The target is Mu-like prophage FluMu protein gp41.

Target sequence: MDDQSNKQWDGLTISGELRIGVYYAGSLHKRFTLRMPVTGDLIAAQELHPNGPLQLVTVEVYRRQLLALGDIPPEHLTTDLLRSSLAEFDLGVIADADEELEKKLMPPSADSPTGGESSTD

Starting binder, a nanobody numbered sequentially along its chain: QVQLVESGGGLVQAGGSLRLSCAASGRGIRLLLTGWFRQAPGKERDIVAAISSSSELTYYADSVKGRFTISRDNAKNTVYLQMNSLKPEDTAVYYCNASVYDKEGGEYYESWGQGTQVTVSS

Structure prediction before any mutation:
């Protein structure tokens, strides 16, 4: 399941490692894969938390972007787990990875890599 | 600790415009998701608009879509809310809220502004 649903994000991800890690089922999990955020991530996260705070909405958006965190089963990689177990430093590690992914994918004058450019003259 | 400073509120006639600003005062601070909530007398505080750190993602409450525009200038650590076509029901105290990351201290926390009154007369 995860492999099939994750193929759409090939080339649109970044991997990293948490410093503290998230404790789950007797182990600390540190290695993560973060996908590019899309419009629906913020919309869905904000609709779940209409009174805020945006701190909680931020965690929800990152939870949606996390394709993997260690060996935690995807159905158990939840916002509640992150709220209870993700250290503040490690939220910063994810924030840095998200920023780095943006730089990788959206350089100032990127040529289109899709090859589907209109025939420019 | 980051201090959020709001400005731009006031009294305006219906149909008018206001621009709110929310500026962070600390160096070395990254504002992640940032936006505005509003609270009218006797009502709960509700989301108005939010913008991601990259400005690529925005959210607007249905009641303000097409009238309000949120933007940010990361060089100034400032987030703006342009409010056009104002209505009496937009009257409220507007609060800036940010998800804050202090990279040097390794701290992640929320911050709220003190609130700025917006009053729209009919």
């Amino acid at each position: 399941m995860d492999d099939q649903s994750n193929k759409q994000w090939d080339g649109l991800t970044i991997s990293g490692e948490l410093r503290i890690g998230v404790y789950y089922a007797g182990s600390l999990h540190k290695r993560f894969t973060l996908r590019m955020p899309v419009t629906g991530d913020l919309i869905a996260a904000q609709e779940l938390h209409p009174n805020g705070p945006l701190q909680l909405v931020t965690v929800e958006v990152y939870r949606r972007q996390l394709l993997a965190l260690g060996d935690i089963p995807p159905e158990h990689l939840t916002t509640d787990l992150l709220r209870s177990s993700l250290a503040e430093f490690d939220l910063g590690v994810i924030a840095d990875a998200d920023e780095e992914l943006e730089k990788k994918l959206m350089p100032p004058s990127a040529d289109s890599p899709t090859g589907g450019e209109s025939s420019t003259d | 600790q980051v201090q959020l400073v709001e400005s731009g509120g006031g009294l305006v006639q219906a149909g008018g415009s206001l621009r709110l600003s929310c500026a962070a005062s600390g160096r070395g601070i990254r504002l992640l998701l940032t936006g505005w909530f509003r609270q009218a007398p006797g009502k709960e505080r509700d989301i108005v608009a939010a913008i991601s750190s990259s400005s690529e993602l925005t959210y607007y409450a249905d009641s303000v879509k097409g009238r309000f525009t949120i933007s940010r200038d990361n060089a100034k650590n400032t987030v703006y809310l342009q409010m056009n076509s104002l209505k009496p029901e937009d009257t409220a105290v507007y609060y800036c809220n940010a998800s804050v990351y202090d990279k040097e201290g390794g701290e992640y926390y929320e911050s709220w502004g003190q609130g700025t009154q917006v009053t729209v007369s009919s």

All structures and binding effects here are predictions from modelled interfaces, not measurements.

## Positions 99 and 108

Which direction does predicted binding move with S99A+Y108F? Upward, and this mutant becomes the parent. Both swaps remove a hydroxyl from CDR3. Ala99 trades a hydrogen bond to the target's Thr58 for contact with Gln55. Phe108 stays against the target's Gln55 and Leu91, adds Thr58 and Tyr62, and gains a backbone hydrogen bond with Glu88. A less polar loop may settle better here, though neither swap earns the credit alone.

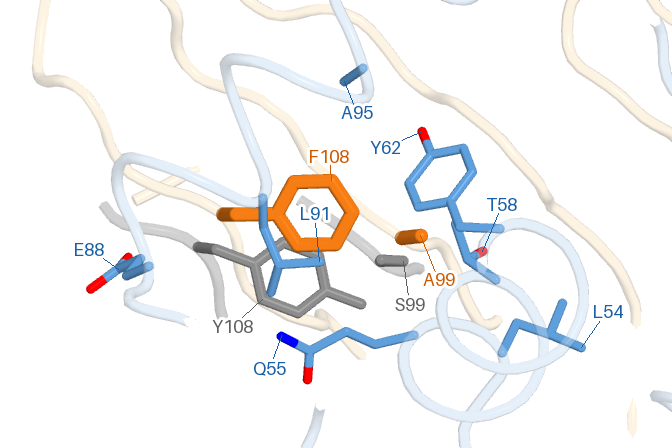
S99A+Y108F, with old side chains gray, new ones orange, and target residues including Gln55, Thr58 and Leu91 blue. The close-ups each come from a single predicted structure, whose polar contacts are dashed; the text goes by what most predictions agree on, which may be fewer bonds.

## Positions 34 and 58

Would T34Y+T58L strengthen the binder's modelled grip? No, it stays roughly where it was, and the parent stands. Tyr34 in CDR1 only grazes the target's Leu54, as threonine did, while Leu58 in CDR2 just brushes Leu42 and Ile43. Extra bulk probably offers little at such marginal positions.

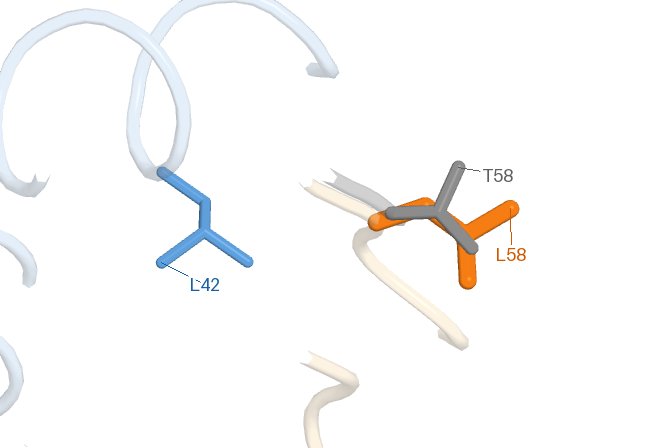
T58L beside the target's Leu42.

## Positions 57 and 110

Is L57I+E110D predicted to gain affinity? No, affinity is essentially unchanged, so neither swap is kept. Ile57 in CDR2 meets the same target residues as leucine: Pro37, Val38 and Leu42. Asp110 in CDR3, though shorter than glutamate, still reaches the target's Pro53 and Gln55.

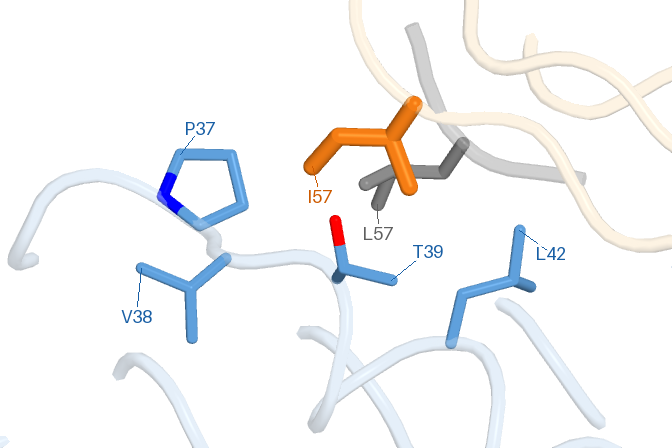
L57I with the target's Pro37, Val38, Thr39 and Leu42.

## Positions 33, 58 and 99

Where does computed binding go with L33M+T58M+A99V? Downward, and the mutant is dropped. Leu33 in CDR1 rests on a hydrophobic target patch of Leu42, Leu54 and Val57; methionine loses Val57. The binder's Met58 remains peripheral, and Val99 adds contact with the target's Leu54. A poorer fit at 33 is plausible, but crowding at 99 could also contribute.

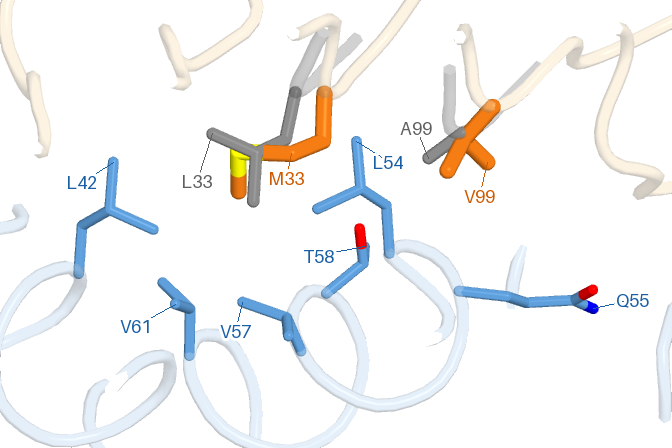
L33M+A99V among the target's Leu42, Leu54, Gln55 and Val57.

## Positions 57 and 108

Would L57F+F108E tighten the predicted grip? No, it holds about level, and the parent remains. Phe57 exchanges the target's Leu42 for Thr39. Glu108 loses contact with the target's Thr58 but hydrogen-bonds to Gln55 and Tyr62 while still touching Leu91. Those polar bonds may make up for the missing ring.

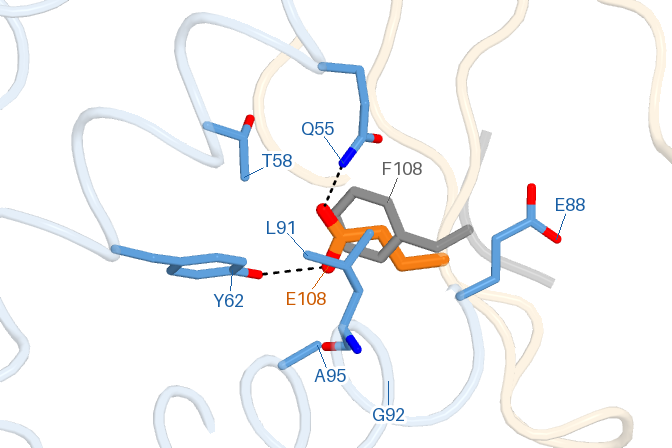
F108E near the target's Gln55, Tyr62 and Leu91.

## Positions 108, 109 and 110

Does F108M+Y109D+E110D bring a gain in modelled affinity? No, it is much the same, and these CDR3 swaps are left behind. Met108 retains only the target's Leu91 and a backbone bond with Gln55. Asp109 brings a negative charge near the target's Glu88, while Asp110 preserves the old contacts. We might expect a penalty, and the contacts do not explain its absence.

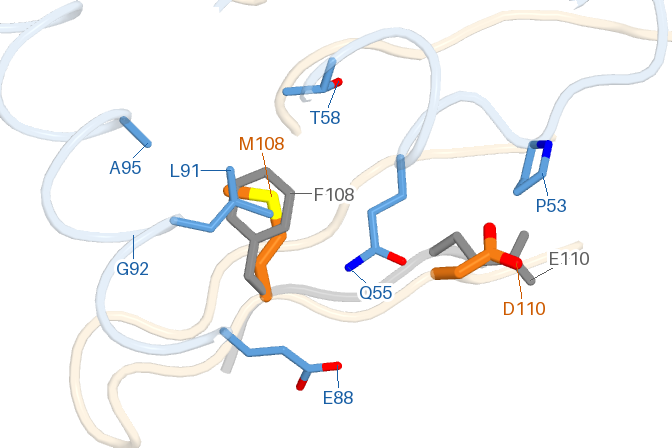
F108M+E110D with the target's Pro53, Gln55 and Leu91.

## Positions 52, 103 and 107

Which way does predicted binding move with S52L+K103R+E107S? Upward, making this mutant the new parent. Ser52 in CDR2 had no stable partner, whereas leucine reaches the target's Leu42. In CDR3, Arg103 maintains lysine's salt bridge to the target's Asp96, and Ser107 removes a negative charge from the vicinity of Glu88. The binder's Ser54 also gains a hydrogen bond to the target's Asp98. Added hydrophobic contact and reduced repulsion may both help, but their shares cannot be separated.

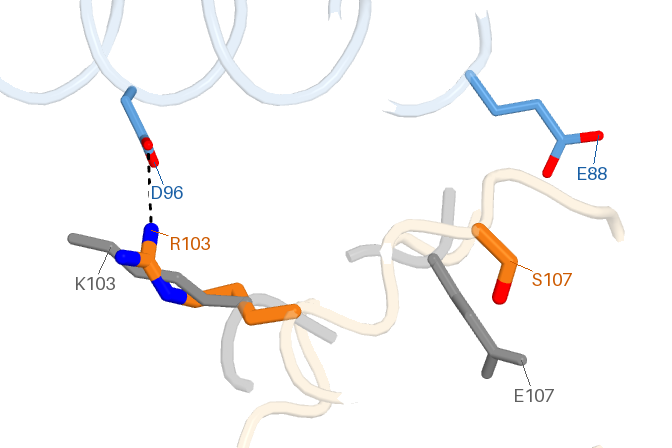
K103R+E107S beside the target's Asp96 and Glu88.

## Positions 35, 101 and 106

Would G35S+Y101N+G106Y strengthen the computed grip? No, it hardly moves, and we keep the parent. Ser35 in CDR1 makes firmer contact with the target's Leu54 than glycine did. In CDR3, Asn101 largely lets go of the target's Gly92, while Tyr106 settles against Phe89. The gains and losses may simply cancel.

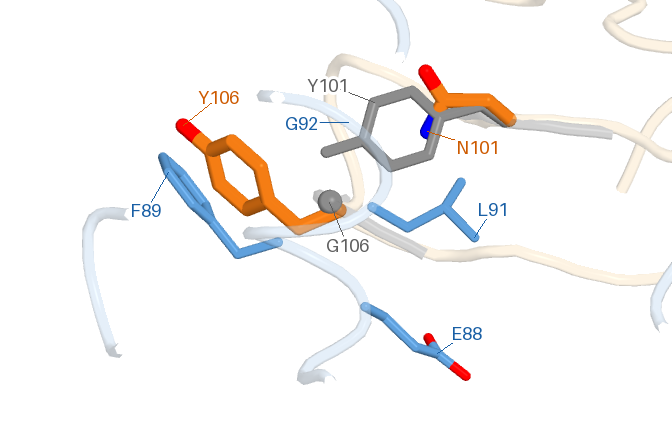
Y101N+G106Y near the target's Phe89 and Gly92.

## Positions 35, 59 and 108

Is G35E+Y59G+F108I expected to improve affinity? No, it reduces affinity and is discarded. Glu35 gains a hydrogen bond to the target's Gln46, but glycine at 59 strips away the CDR2 ring that covered Leu42, Ile43 and Gln46. Ile108 loses the target's Gln55, Thr58 and Val59. The binder shifts, pulling its Leu33 and Phe37 off the target's Leu54. Since position 108 has tolerated other swaps, suspicion falls on losing Tyr59 or crowding position 35, without settling the matter.

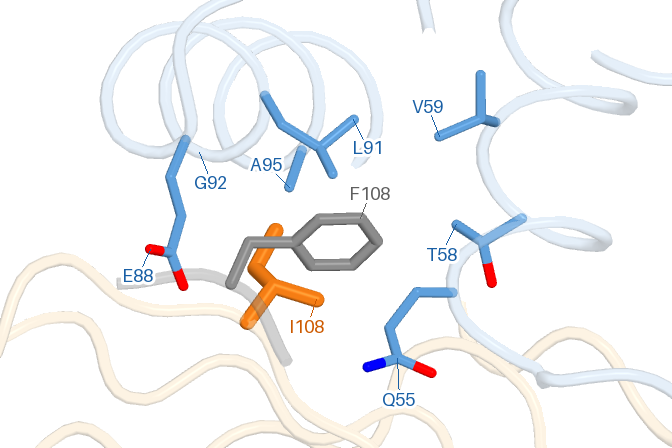
F108I with the target's Gln55, Thr58, Val59 and Leu91.

## Positions 52, 55 and 109

Which direction does modelled binding take with L52K+S55D+Y109D? Neither; it stays about flat, so the parent continues. Lys52 leaves the target's Leu42 for Val61 and a salt bridge with Asp98. However, the binder's Asp55, now touching Pro37, sits near that same Asp98, and its Asp109 lies near the target's Glu88. Repulsion could offset the new attraction.

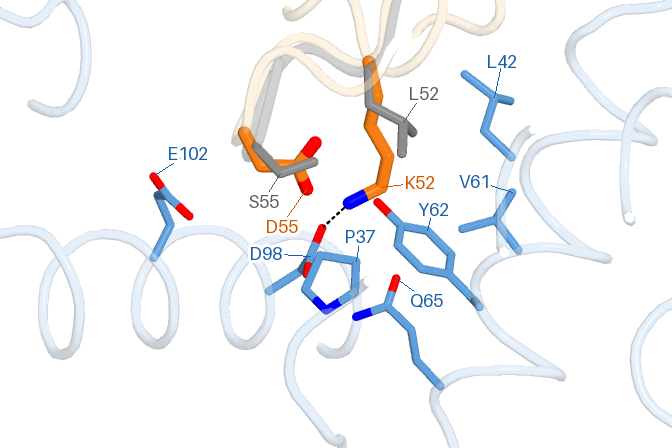
L52K+S55D near the target's Pro37, Val61 and Asp98.

## Positions 57 and 107

Would L57I+S107N firm up the predicted hold on the target? No, it stays about the same, and neither swap goes forward. Ile57 adds the target's Leu42 to leucine's contacts with Pro37, Val38 and Thr39. Asn107, like serine, only skims the target's Glu88. Position 57 seems to accept several hydrophobic shapes.

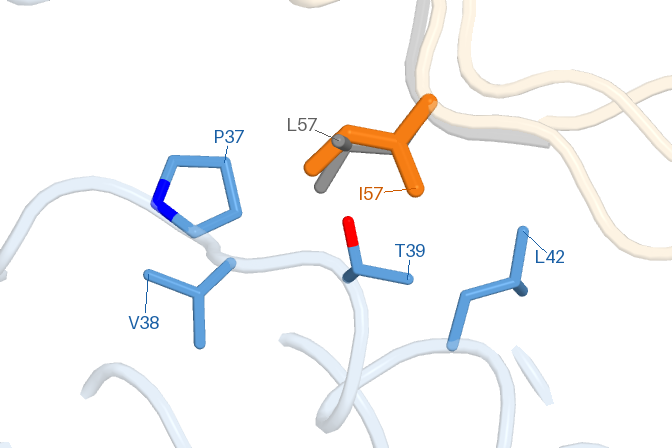
L57I against the target's Pro37, Val38, Thr39 and Leu42.

## Positions 30, 33 and 34

Does R30G+L33R+T34I, all in CDR1, gain computed affinity? No, it reduces affinity sharply and is set aside. Glycine erases Arg30's salt bridges to the target's Asp96 and Glu99, along with its hydrogen bond to the Ala95 backbone. Arg33 puts a charge on the hydrophobic patch and loses the target's Leu42 and Val57. Ile34 stays marginal. The first two swaps are the likely causes, in unknown proportions.

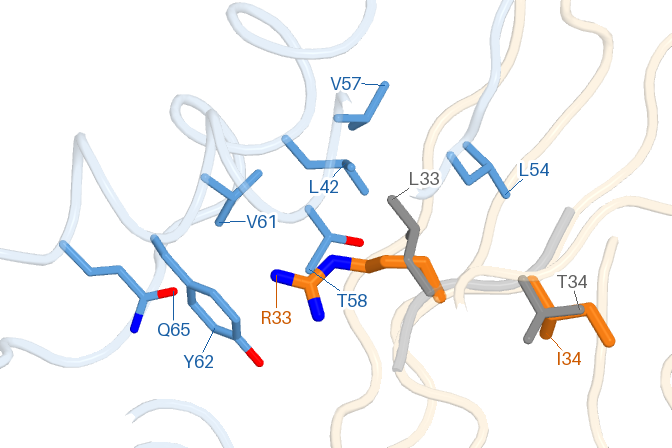
L33R+T34I with the target's Leu42, Leu54, Val57 and Thr58.

## Positions 52 and 54

Where does predicted binding go with L52Y+S54N? Essentially nowhere, and the parent is retained. Tyr52 leaves the target's Leu42, lies against Pro37, Val61 and Tyr62, and hydrogen-bonds to Gln65 and Asp98. Asn54 keeps serine's bond to the target's Asp98, adds one to its backbone, and touches Pro37 and Glu102. Why no gain? The contacts do not say, although burying polar groups costs them their bonds to water.

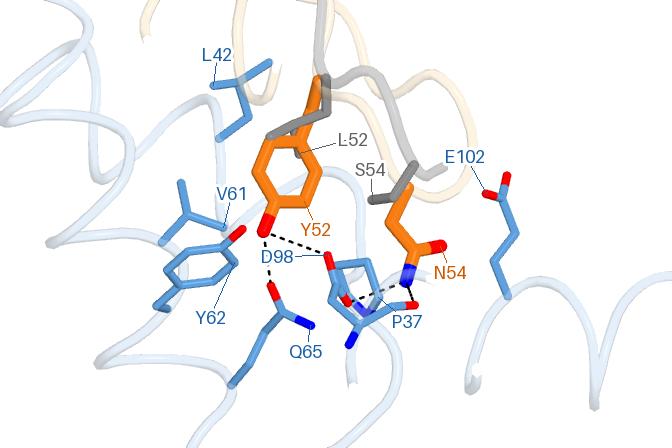
L52Y+S54N among the target's Val61, Tyr62, Gln65 and Asp98.

## Positions 58 and 59

Would T58S+Y59W strengthen the modelled grip? No, it is roughly unchanged, so the swaps are not adopted. The binder's Ser58 stays at the fringe, and Trp59 covers the target's Leu42, Ile43 and Gln46 just as tyrosine does. Either ring appears able to serve this surface.

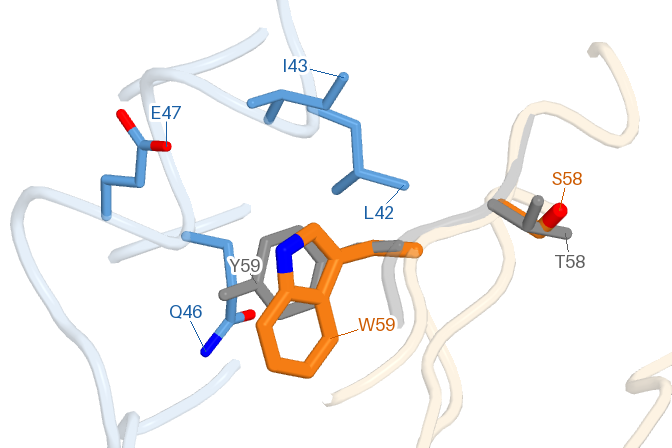
T58S+Y59W beside the target's Leu42, Ile43 and Gln46.

## Positions 33 and 54

Is L33I+S54T a predicted gain in affinity? No, affinity falls, and the parent stays. Ile33 holds the target's Leu54 and Val57 but exchanges Leu42 for Thr58. The binder's Thr54 preserves the hydrogen bond to the target's Asp98 and also touches Glu99. Every mutant that replaces Leu33 fares worse, suggesting that leucine's shape matters, although none changes it alone.

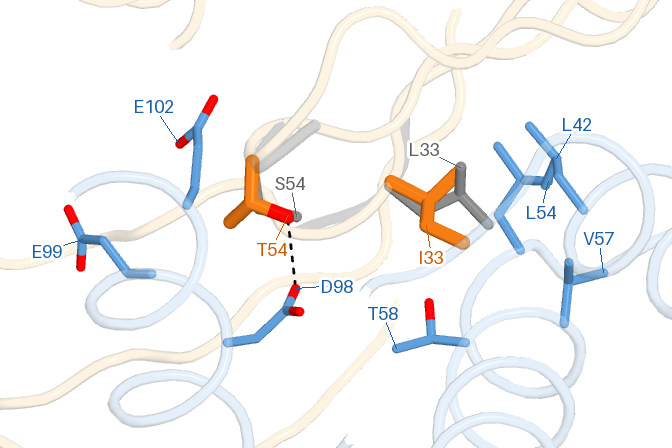
L33I+S54T with the target's Leu42, Leu54, Val57 and Asp98.

## What the target asks of a binder

The best design carries S52L+S99A+K103R+E107S+Y108F and is predicted to bind far better than the starting nanobody.

Final sequence: QVQLVESGGGLVQAGGSLRLSCAASGRGIRLLLTGWFRQAPGKERDIVAAILSSSELTYYADSVKGRFTISRDNAKNTVYLQMNSLKPEDTAVYYCNAAVYDREGGSFYESWGQGTQVTVSS

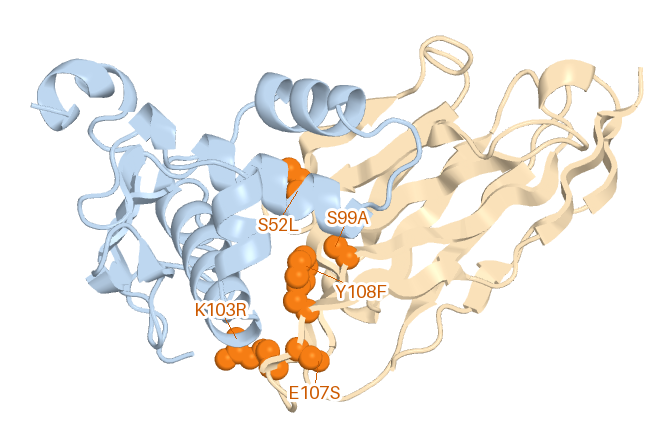
The final complex, with the target pale blue, the binder pale orange, and side chains that differ from the start as orange spheres.

The predictions favor a hydrophobic center: the binder's Leu33 on the target's Leu42, Leu54 and Val57, supported by Leu52 and an aromatic ring at 59. Beside it, they favor positive side chains at binder positions 30 and 103 facing the target's acidic Asp96 and Glu99. The binder's framework residues Phe37, Arg45, Asp46 and Ile47 hold the target loop around Pro50 and Asn51, though none is tested by a swap.

In CDR3, small Ala99 together with Phe108 suits the surface around the target's Gln55, and an uncharged residue at 107 appears to suit the neighborhood of Glu88. Binder positions 52, 57 and 108 tolerate alternatives, and extra bulk at 34 and 58 brings no evident gain.

The modelled outcomes argue against replacing Leu33, especially with a charge, and against cutting Arg30 or Tyr59 down to glycine. Because every mutant combines swaps, these preferences for individual positions remain inferences.